# Interface changes in an antibody Fv modelled against a DUF427 domain-containing protein

A loop tryptophan, directly after a cysteine and a proline, marked a tyrosine-rich site on the target, a DUF427 domain-containing protein. The binder was an antibody Fv. All structures and outcomes below were predicted by computation, and none was measured experimentally.

Target sequence: MPIARATIDDIVLAESPTWETVEGNVYFPPTAIQDKSLFVPTDLSTYCPWKGDAAYYSVVIGEKTIPNAAWYYPKPYDAASNIKDHVAFYTNKVNVSVEE

Starting design: VH: QVQLVQSGAEVKKPGSSVKVSCKASGGTFTRGFIHWVRQAPGQGLEWIGRIDPQNGDTNYNQKFKGRATITADKSTSTAYMELSSLRSEDTAVYYCARLLDKPKKDDAYWGQGTLVTVSS VL: QIQLTQSPSSLSASVGDRVTITCSASSSISHVYWYQQKPGKAPKAWIYFTDNLQSGVPSRFSGSGSGTDYTLTISSLQPEDFATYYCQQYSRYSSTFGGGTKVEIK

Predicted structure:
Amino acid sequence: MPIARATIDDIVLAESPTWETVEGNVYFPPTAIQDKSLFVPTDLSTYCPWKGDAAYYSVVIGEKTIPNAAWYYPKPYDAASNIKDHVAFYTNKVNVSVEE
Amino acid sequence: QVQLVQSGAEVKKPGSSVKVSCKASGGTFTRGFIHWVRQAPGQGLEWIGRIDPQNGDTNYNQKFKGRATITADKSTSTAYMELSSLRSEDTAVYYCARLLDKPKKDDAYWGQGTLVTVSS
Amino acid sequence: QIQLTQSPSSLSASVGDRVTITCSASSSISHVYWYQQKPGKAPKAWIYFTDNLQSGVPSRFSGSGSGTDYTLTISSLQPEDFATYYCQQYSRYSSTFGGGTKVEIK
């Protein structure tokens, strides 16, 4: 079975055999997050007219902080209800792969 | 293939109005804003406004509020921009576009542009 | 309403030069977008969300910045990079473009 995985410096941030793909981005279910303490909420919000308001996490690994590296939709519109609370990553900052 | 195809060039007199069309194809018309941007000869890009085609909600650059009207017709997948009380300074190429506006790859796309000339 | 000021308005550089274009916001913003426009053509999306290259954009291009100050850098200028570059910010309610930076090859 294929597994989606998000990693940085060999640290697994998210891993799941189930995910959503929307607009070319892999969206990990909230249960796929391996260590929630690495994800620090930020004040950033962006808007999509059909998905709703995105909220953001920075990823903190040791003393390194990767600002606003991930986003999710806590209150999506109906058309995006399948990705509610799912986490997506910027791939220039986090390695995202589907393996197997 | 996502495409935005605009209506042809227009020559207008001062004080008149122009309405430019923008037909979308190759995607879901209602998923995303359609923006209007103009560019006067030798000048930079100037945002006019945008519409949410899903519900008709609009926002305008304050410079154009009261003169610009942006609409969309879901049945024909077409957006329109009307500019009234034209002046020679309104001579420009008018673009419709799906601009970059969130964490997405490769979803920005511009129409070919419509030259509107306002002769004084 | 946010205003974006690009610097320089134009520049000339030799093939192989490192080129840096700046975009300064009138108040703090979280990110910018960049477009490339060649004469007679519509602009093309180039860099999204400050530092993500659009598909097909050469790796010699990069973006950076935060707060009020953002940059687009070309590490080794090529003849095909002759164009005008625009920064843009977008909120739910409005958008603003910078004035553009014209890049000419000597």

Binder residues carry HC (heavy chain) or LC (light chain), and unprefixed residues belong to the target. Numbering is sequential along each chain, not by an antibody scheme. Each trial was built on, and compared with, the best design so far, called the reference.

## LC CDR2 beside Tyr90 and Asn92

In trial 1, LC p.Asn52Leu was predicted to be harmful. LC Asn52 had only grazed Tyr90 and Asn92, yet with leucine the Fv could not be placed reliably. A small polar side chain may have suited this spot better, although such faint contacts explained little.

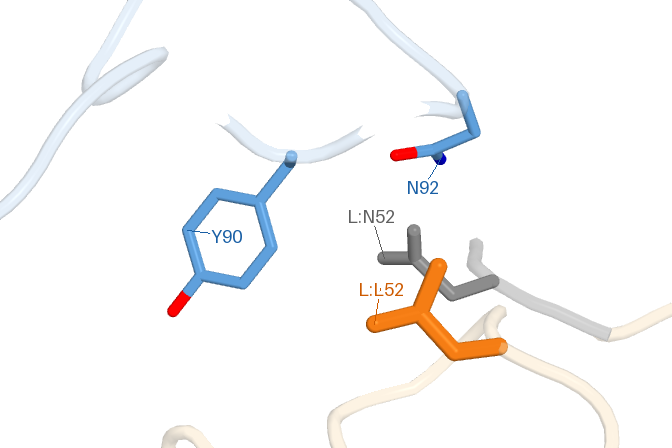
LC p.Asn52Leu, with the old side chain in gray, the new one in orange, and target Tyr90 and Asn92 in blue. The close-ups each come from a single predicted structure, whose polar contacts are dashed; only those that persist from model to model count as bonds in the text.

Trial 2, LC p.Asp51Gln, was predicted to be very harmful. LC Asp51 had hydrogen-bonded to Asn92 through both backbone and side chain, whereas the variant had no dependable binding geometry. Glutamine is longer and uncharged, and either difference could have upset this close polar pairing.

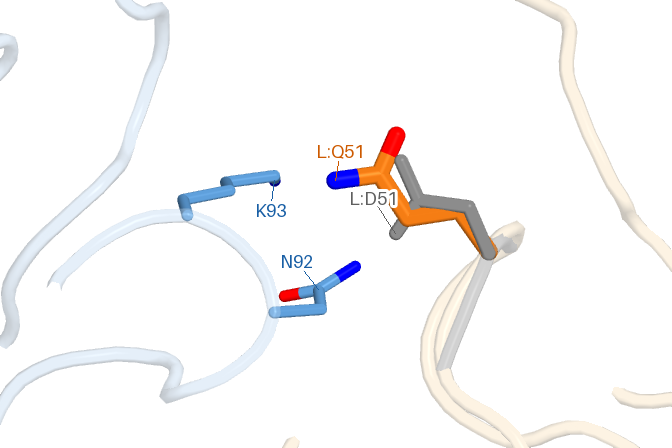
LC p.Asp51Gln, overlaid on the reference pose near target Asn92 and Lys93.

The prediction for LC p.Phe49Tyr, in trial 3, was also strongly harmful. LC Phe49 had rested against Tyr90, and adding a hydroxyl left the complex poorly defined. There may have been no room for a longer side chain, or no partner for its polar tip.

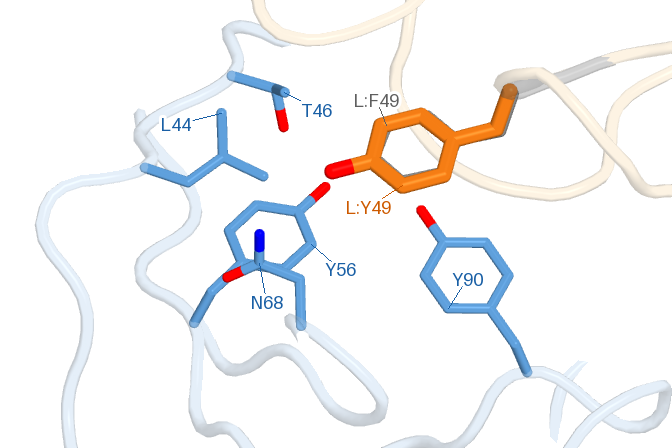
LC p.Phe49Tyr on the reference pose, among target Leu44, Thr46, Tyr56 and Tyr90.

## HC CDR1 and the LC loops around Trp50, Tyr47 and Tyr90

Trial 4 introduced HC p.Arg31Asn, which was predicted to be very harmful. HC Arg31 had lain against Trp50, and no convincing arrangement emerged with asparagine. Arginine can spread its long chain and flat, charged end over an indole ring, which a short amide probably could not imitate.

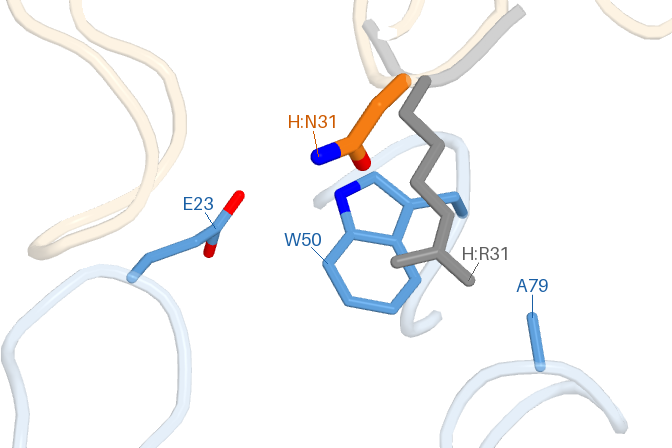
HC p.Arg31Asn, superimposed on the reference pose with target Glu23, Trp50 and Ala79.

HC p.Arg31Val, in trial 5, was likewise predicted to be severely harmful. With the Fv's position uncertain, no replacement for the Trp50 contact could be identified. Hydrophobicity alone seemed insufficient, perhaps because valine lacked arginine's reach and charge.

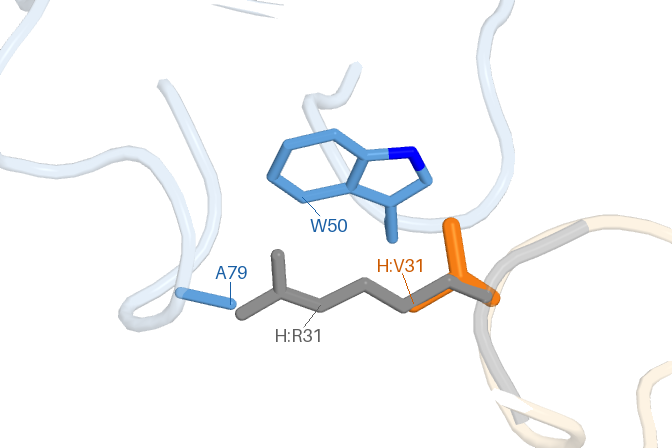
HC p.Arg31Val beside target Trp50 and Ala79.

Trial 6 combined HC p.Arg31Gly + LC p.Arg92Phe and was predicted to be very harmful. Besides removing the side chain that met Trp50, it replaced LC Arg92, which had leaned on Tyr47 and formed a salt bridge with Asp53. No trustworthy complex resulted. Phenylalanine cannot supply that ion pair, but the harm could not be divided between the changes.

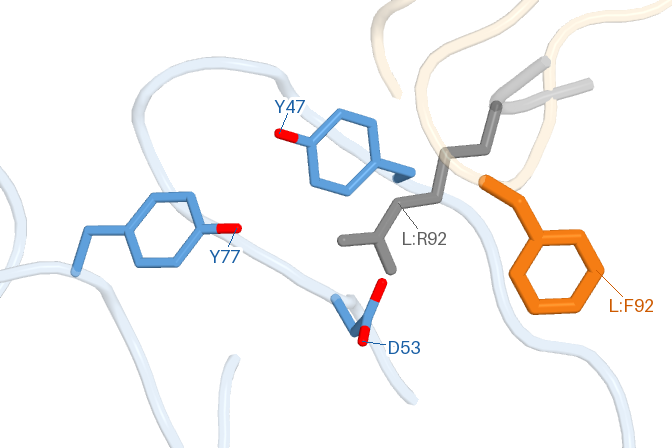
LC p.Arg92Phe with target Tyr47, Asp53 and Tyr77.

For HC p.Phe33Tyr, trial 7 predicted a very harmful effect. HC Phe33 had sat against Tyr47 and Pro49, while the tyrosine variant found no settled position. The added hydroxyl may have crowded this largely nonpolar contact or been buried without a hydrogen bond.

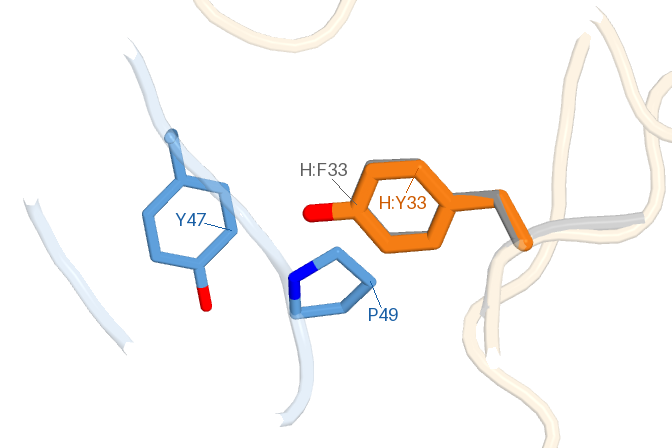
HC p.Phe33Tyr, placed on the reference pose beside target Tyr47 and Pro49.

In trial 8, HC p.Arg31Tyr was predicted to be highly harmful. An aromatic ring might in principle stack on Trp50, but no credible binding mode was obtained. Together with the asparagine and valine variants, this suggested that the contact relied on arginine's combination of length, flexibility and positive charge.

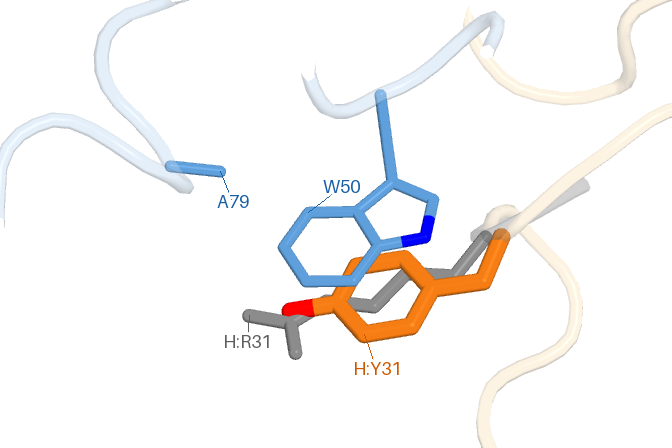
HC p.Arg31Tyr on the reference pose, with target Trp50 and Ala79.

LC p.Phe49Arg + LC p.Arg92Leu, the changes of trial 9, were predicted to be very harmful together. The original residues had contacted Tyr90, Tyr47 and Asp53 between them, and the variant's contacts could not be assigned. A charge in place of a nonpolar ring and the loss of the Asp53 salt bridge were both plausible causes. The starting design remained the reference.

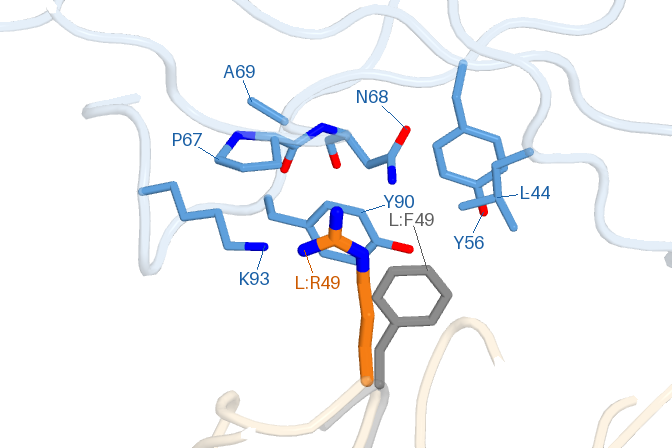
LC p.Phe49Arg, overlaid on the reference pose near target Leu44, Tyr56, Tyr90 and Lys93.

## HC CDR3 and CDR2 near Glu23, Tyr47 and Tyr77

Trial 10, HC p.Lys105Thr, was predicted to be helpful and became the reference. HC Lys105 had brushed Glu23 and Gly24, and threonine kept only a light touch on Glu23. The Fv shifted, however: HC Lys102 gained a salt bridge with Glu23 while approaching the like-charged Lys51, and the HC Lys104 backbone hydrogen-bonded to Asn25. The benefit was probably indirect, with a shorter, neutral residue letting this lysine-rich loop settle differently.

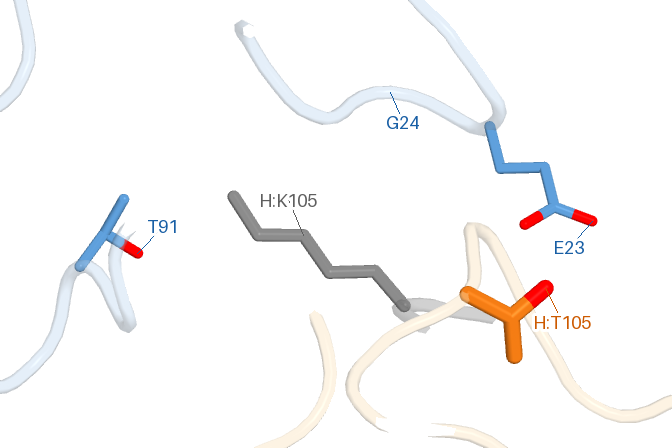
HC p.Lys105Thr near target Glu23, Gly24 and Thr91.

In trial 11, HC p.Gln54Arg + HC p.Lys102Gly was predicted to be helpful, and both changes were carried forward. HC Gln54 had lacked a consistent contact, whereas arginine reached Tyr77. HC Gly102 gave up the Glu23 salt bridge and the Cys48 contact, but removed the charge near Lys51 and formed a backbone-to-backbone hydrogen bond with Tyr47.

Nearby, HC Asp101 met Pro49, and HC Pro103 met Ala54 and Tyr73, although HC Lys104 lost its bond to Asn25 and LC Asn52 its packing against Asn92. Glycine may have let the loop lie closer to the target strand, but neither change was tested alone.

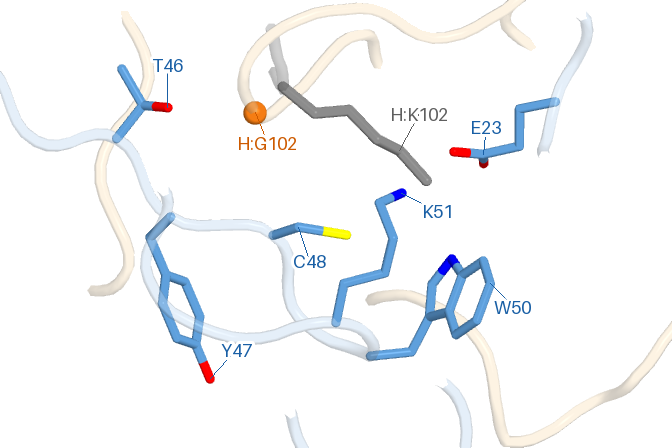
HC p.Lys102Gly among target Glu23, Tyr47, Cys48 and Lys51.

## LC CDR2 between Thr46 and Lys93

LC p.Phe49Val was predicted to be helpful in trial 12 and was kept in the reference. The phenylalanine had by then been touching Tyr56 and Tyr90, and valine lay against Thr46 instead. LC Asn52 switched its hydrogen bond from Asn92 to Lys93, LC Leu53 reached Asn92, and LC Asp51 lost its side-chain bond to Asn92. HC Lys104 left Trp71 and regained its backbone bond to Asn25.

A compact nonpolar residue apparently allowed the LC loop to reseat. That reading fitted the harm seen with the longer, more polar tyrosine and arginine, although both were tried on an earlier reference, and arginine only in a pair.

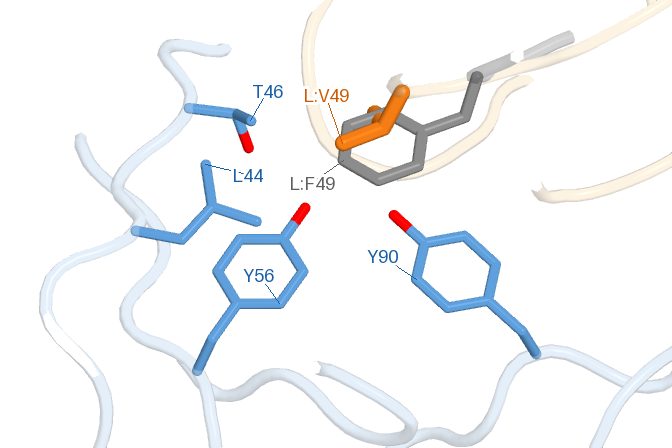
LC p.Phe49Val with target Leu44, Thr46, Tyr56 and Tyr90.

## HC CDR3 and neighbouring loops against the target strands

Trial 13, HC p.Phe33Ile + HC p.Gly102Val, was predicted to be harmful. HC Ile33 preserved the contact with Pro49, while HC Val102 touched Cys48 in place of glycine's backbone bond to Tyr47. HC Asp101 took over that bond and moved from Pro49 to Thr46, HC Pro103 left Tyr73, and HC Lys104 bonded to Thr91 instead of Asn25. Valine may have pushed the loop out of register, though a cost from isoleucine could not be excluded.

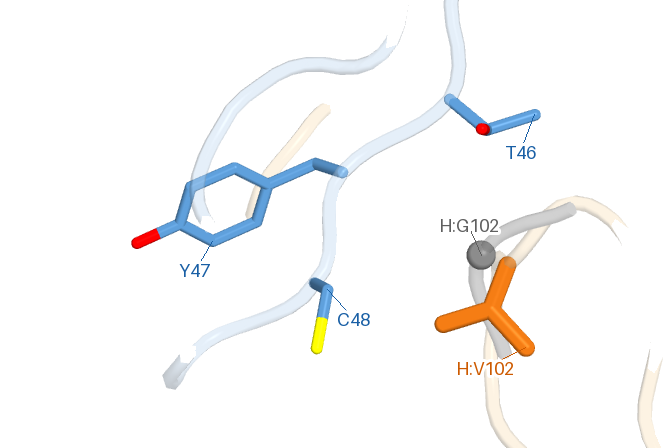
HC p.Gly102Val beside target Thr46, Tyr47 and Cys48.

With HC p.Lys104Leu, the predicted effect in trial 14 was very harmful. Lysine had rested on Tyr90 while its backbone bonded to Asn25, and leucine merely pressed against Asn25 and Trp71. LC Ser30 and LC His31 gained contact with Leu44, but HC Asp101 left Pro49, HC Pro103 left Ala54, and LC Asp51 lost its backbone bond to Asn92. The long, unbranched lysine seemed to help position both chains.

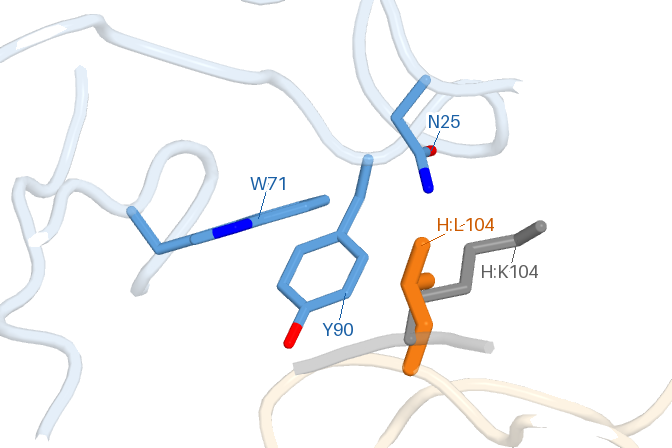
HC p.Lys104Leu among target Asn25, Trp71 and Tyr90.

In trial 15, HC p.Gly102Met was predicted to be severely harmful. Like valine, methionine touched Cys48 and lacked the backbone bond to Tyr47. HC Asp101 parted from Pro49, and HC Pro103 from Ala54 and Tyr73, while new LC contacts with Leu44 and Tyr90 evidently did not compensate. Lysine, valine and methionine had all met Cys48, suggesting that a side chain here kept this stretch of backbone from pairing with the strand.

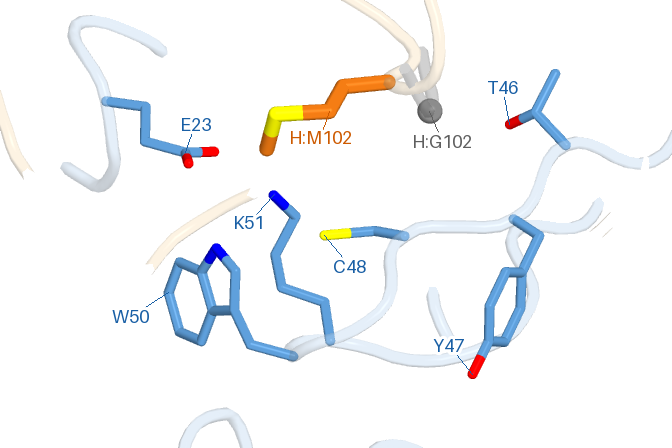
HC p.Gly102Met near target Thr46, Tyr47, Cys48 and Trp50.

HC p.Pro103Ile + LC p.Asn52Val was predicted to be very harmful in trial 16. HC Pro103 had nestled among Ala54, Tyr56, Trp71 and Tyr73, with a backbone hydrogen bond to Tyr90, and isoleucine retained only Trp71. LC Val52 still touched Tyr90 but lacked asparagine's bond to Lys93, and HC Asp107 came near the like-charged Glu23. Proline's compact, rigid ring probably suited the aromatic cluster, but a nonpolar replacement for LC Asn52 had also been harmful alone, so either change could have contributed.

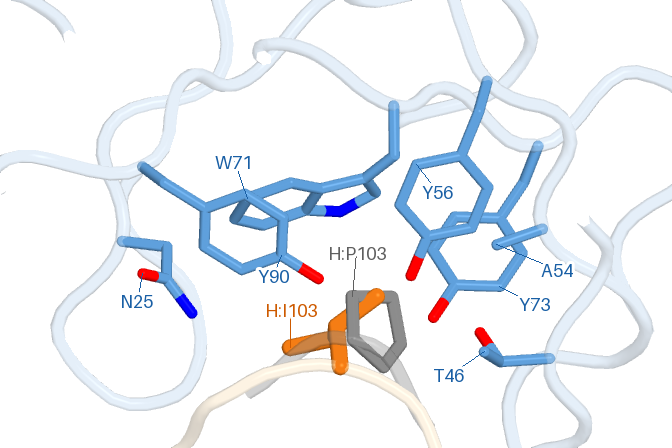
HC p.Pro103Ile with target Ala54, Tyr56, Trp71, Tyr73 and Tyr90.

## LC CDR1 and CDR3 along Thr46 and Tyr47

Trial 17 paired LC p.His31Pro + LC p.Tyr90Phe and was predicted to be harmful. LC Pro31 kept histidine's contact with Thr46 and added Leu44. LC Tyr90 had lain against Tyr47 and hydrogen-bonded to its backbone, whereas phenylalanine held no lasting contact. The backbone bonds from HC Lys104 to Asn25 and LC Asp51 to Asn92 also disappeared. Removing the hydroxyl was a plausible cause, although proline could also have reshaped its own loop.

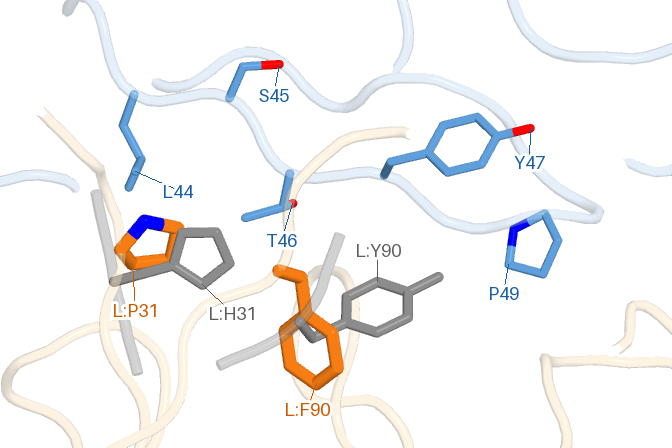
LC p.His31Pro + LC p.Tyr90Phe beside target Leu44, Thr46, Tyr47 and Pro49.

## The whole interface

The best design was that of trial 12, carrying HC p.Gln54Arg + HC p.Lys102Gly + HC p.Lys105Thr + LC p.Phe49Val. Relative to the start, these changes together were predicted to be very helpful, and the interface was modelled with confidence.

Final design: VH: QVQLVQSGAEVKKPGSSVKVSCKASGGTFTRGFIHWVRQAPGQGLEWIGRIDPRNGDTNYNQKFKGRATITADKSTSTAYMELSSLRSEDTAVYYCARLLDGPKTDDAYWGQGTLVTVSS VL: QIQLTQSPSSLSASVGDRVTITCSASSSISHVYWYQQKPGKAPKAWIYVTDNLQSGVPSRFSGSGSGTDYTLTISSLQPEDFATYYCQQYSRYSSTFGGGTKVEIK

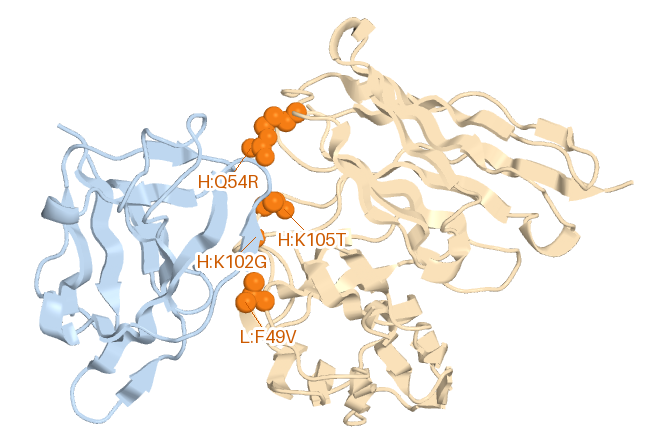
The final complex, with the target in pale blue, the binder in pale orange and side chains that differ from the start as orange spheres.

The predictions favored an HC CDR3 lying close against the target strands: HC Gly102 paired with the Tyr47 backbone, HC Pro103 sat among Ala54, Tyr56, Trp71 and Tyr73, and HC Lys104 spanned Asn25 and Tyr90. Around it, they favored long cationic side chains, HC Arg31 on Trp50 and LC Arg92 by Asp53, with nonpolar HC Phe33 on Pro49. Short polar LC Asp51 and LC Asn52 served Asn92 and Lys93, and the LC Tyr90 hydroxyl reached the Tyr47 backbone. Smaller residues were preferred at LC position 49 and HC position 105.

The predictions disfavored bulk at HC position 102, leucine at HC position 104, replacement of HC Arg31, added hydroxyls at HC position 33 or LC position 49, and longer or nonpolar substitutes for the polar LC CDR2 pair. Support for HC Pro103, LC Tyr90 and LC Arg92 was less direct, resting on modelled contacts and paired changes.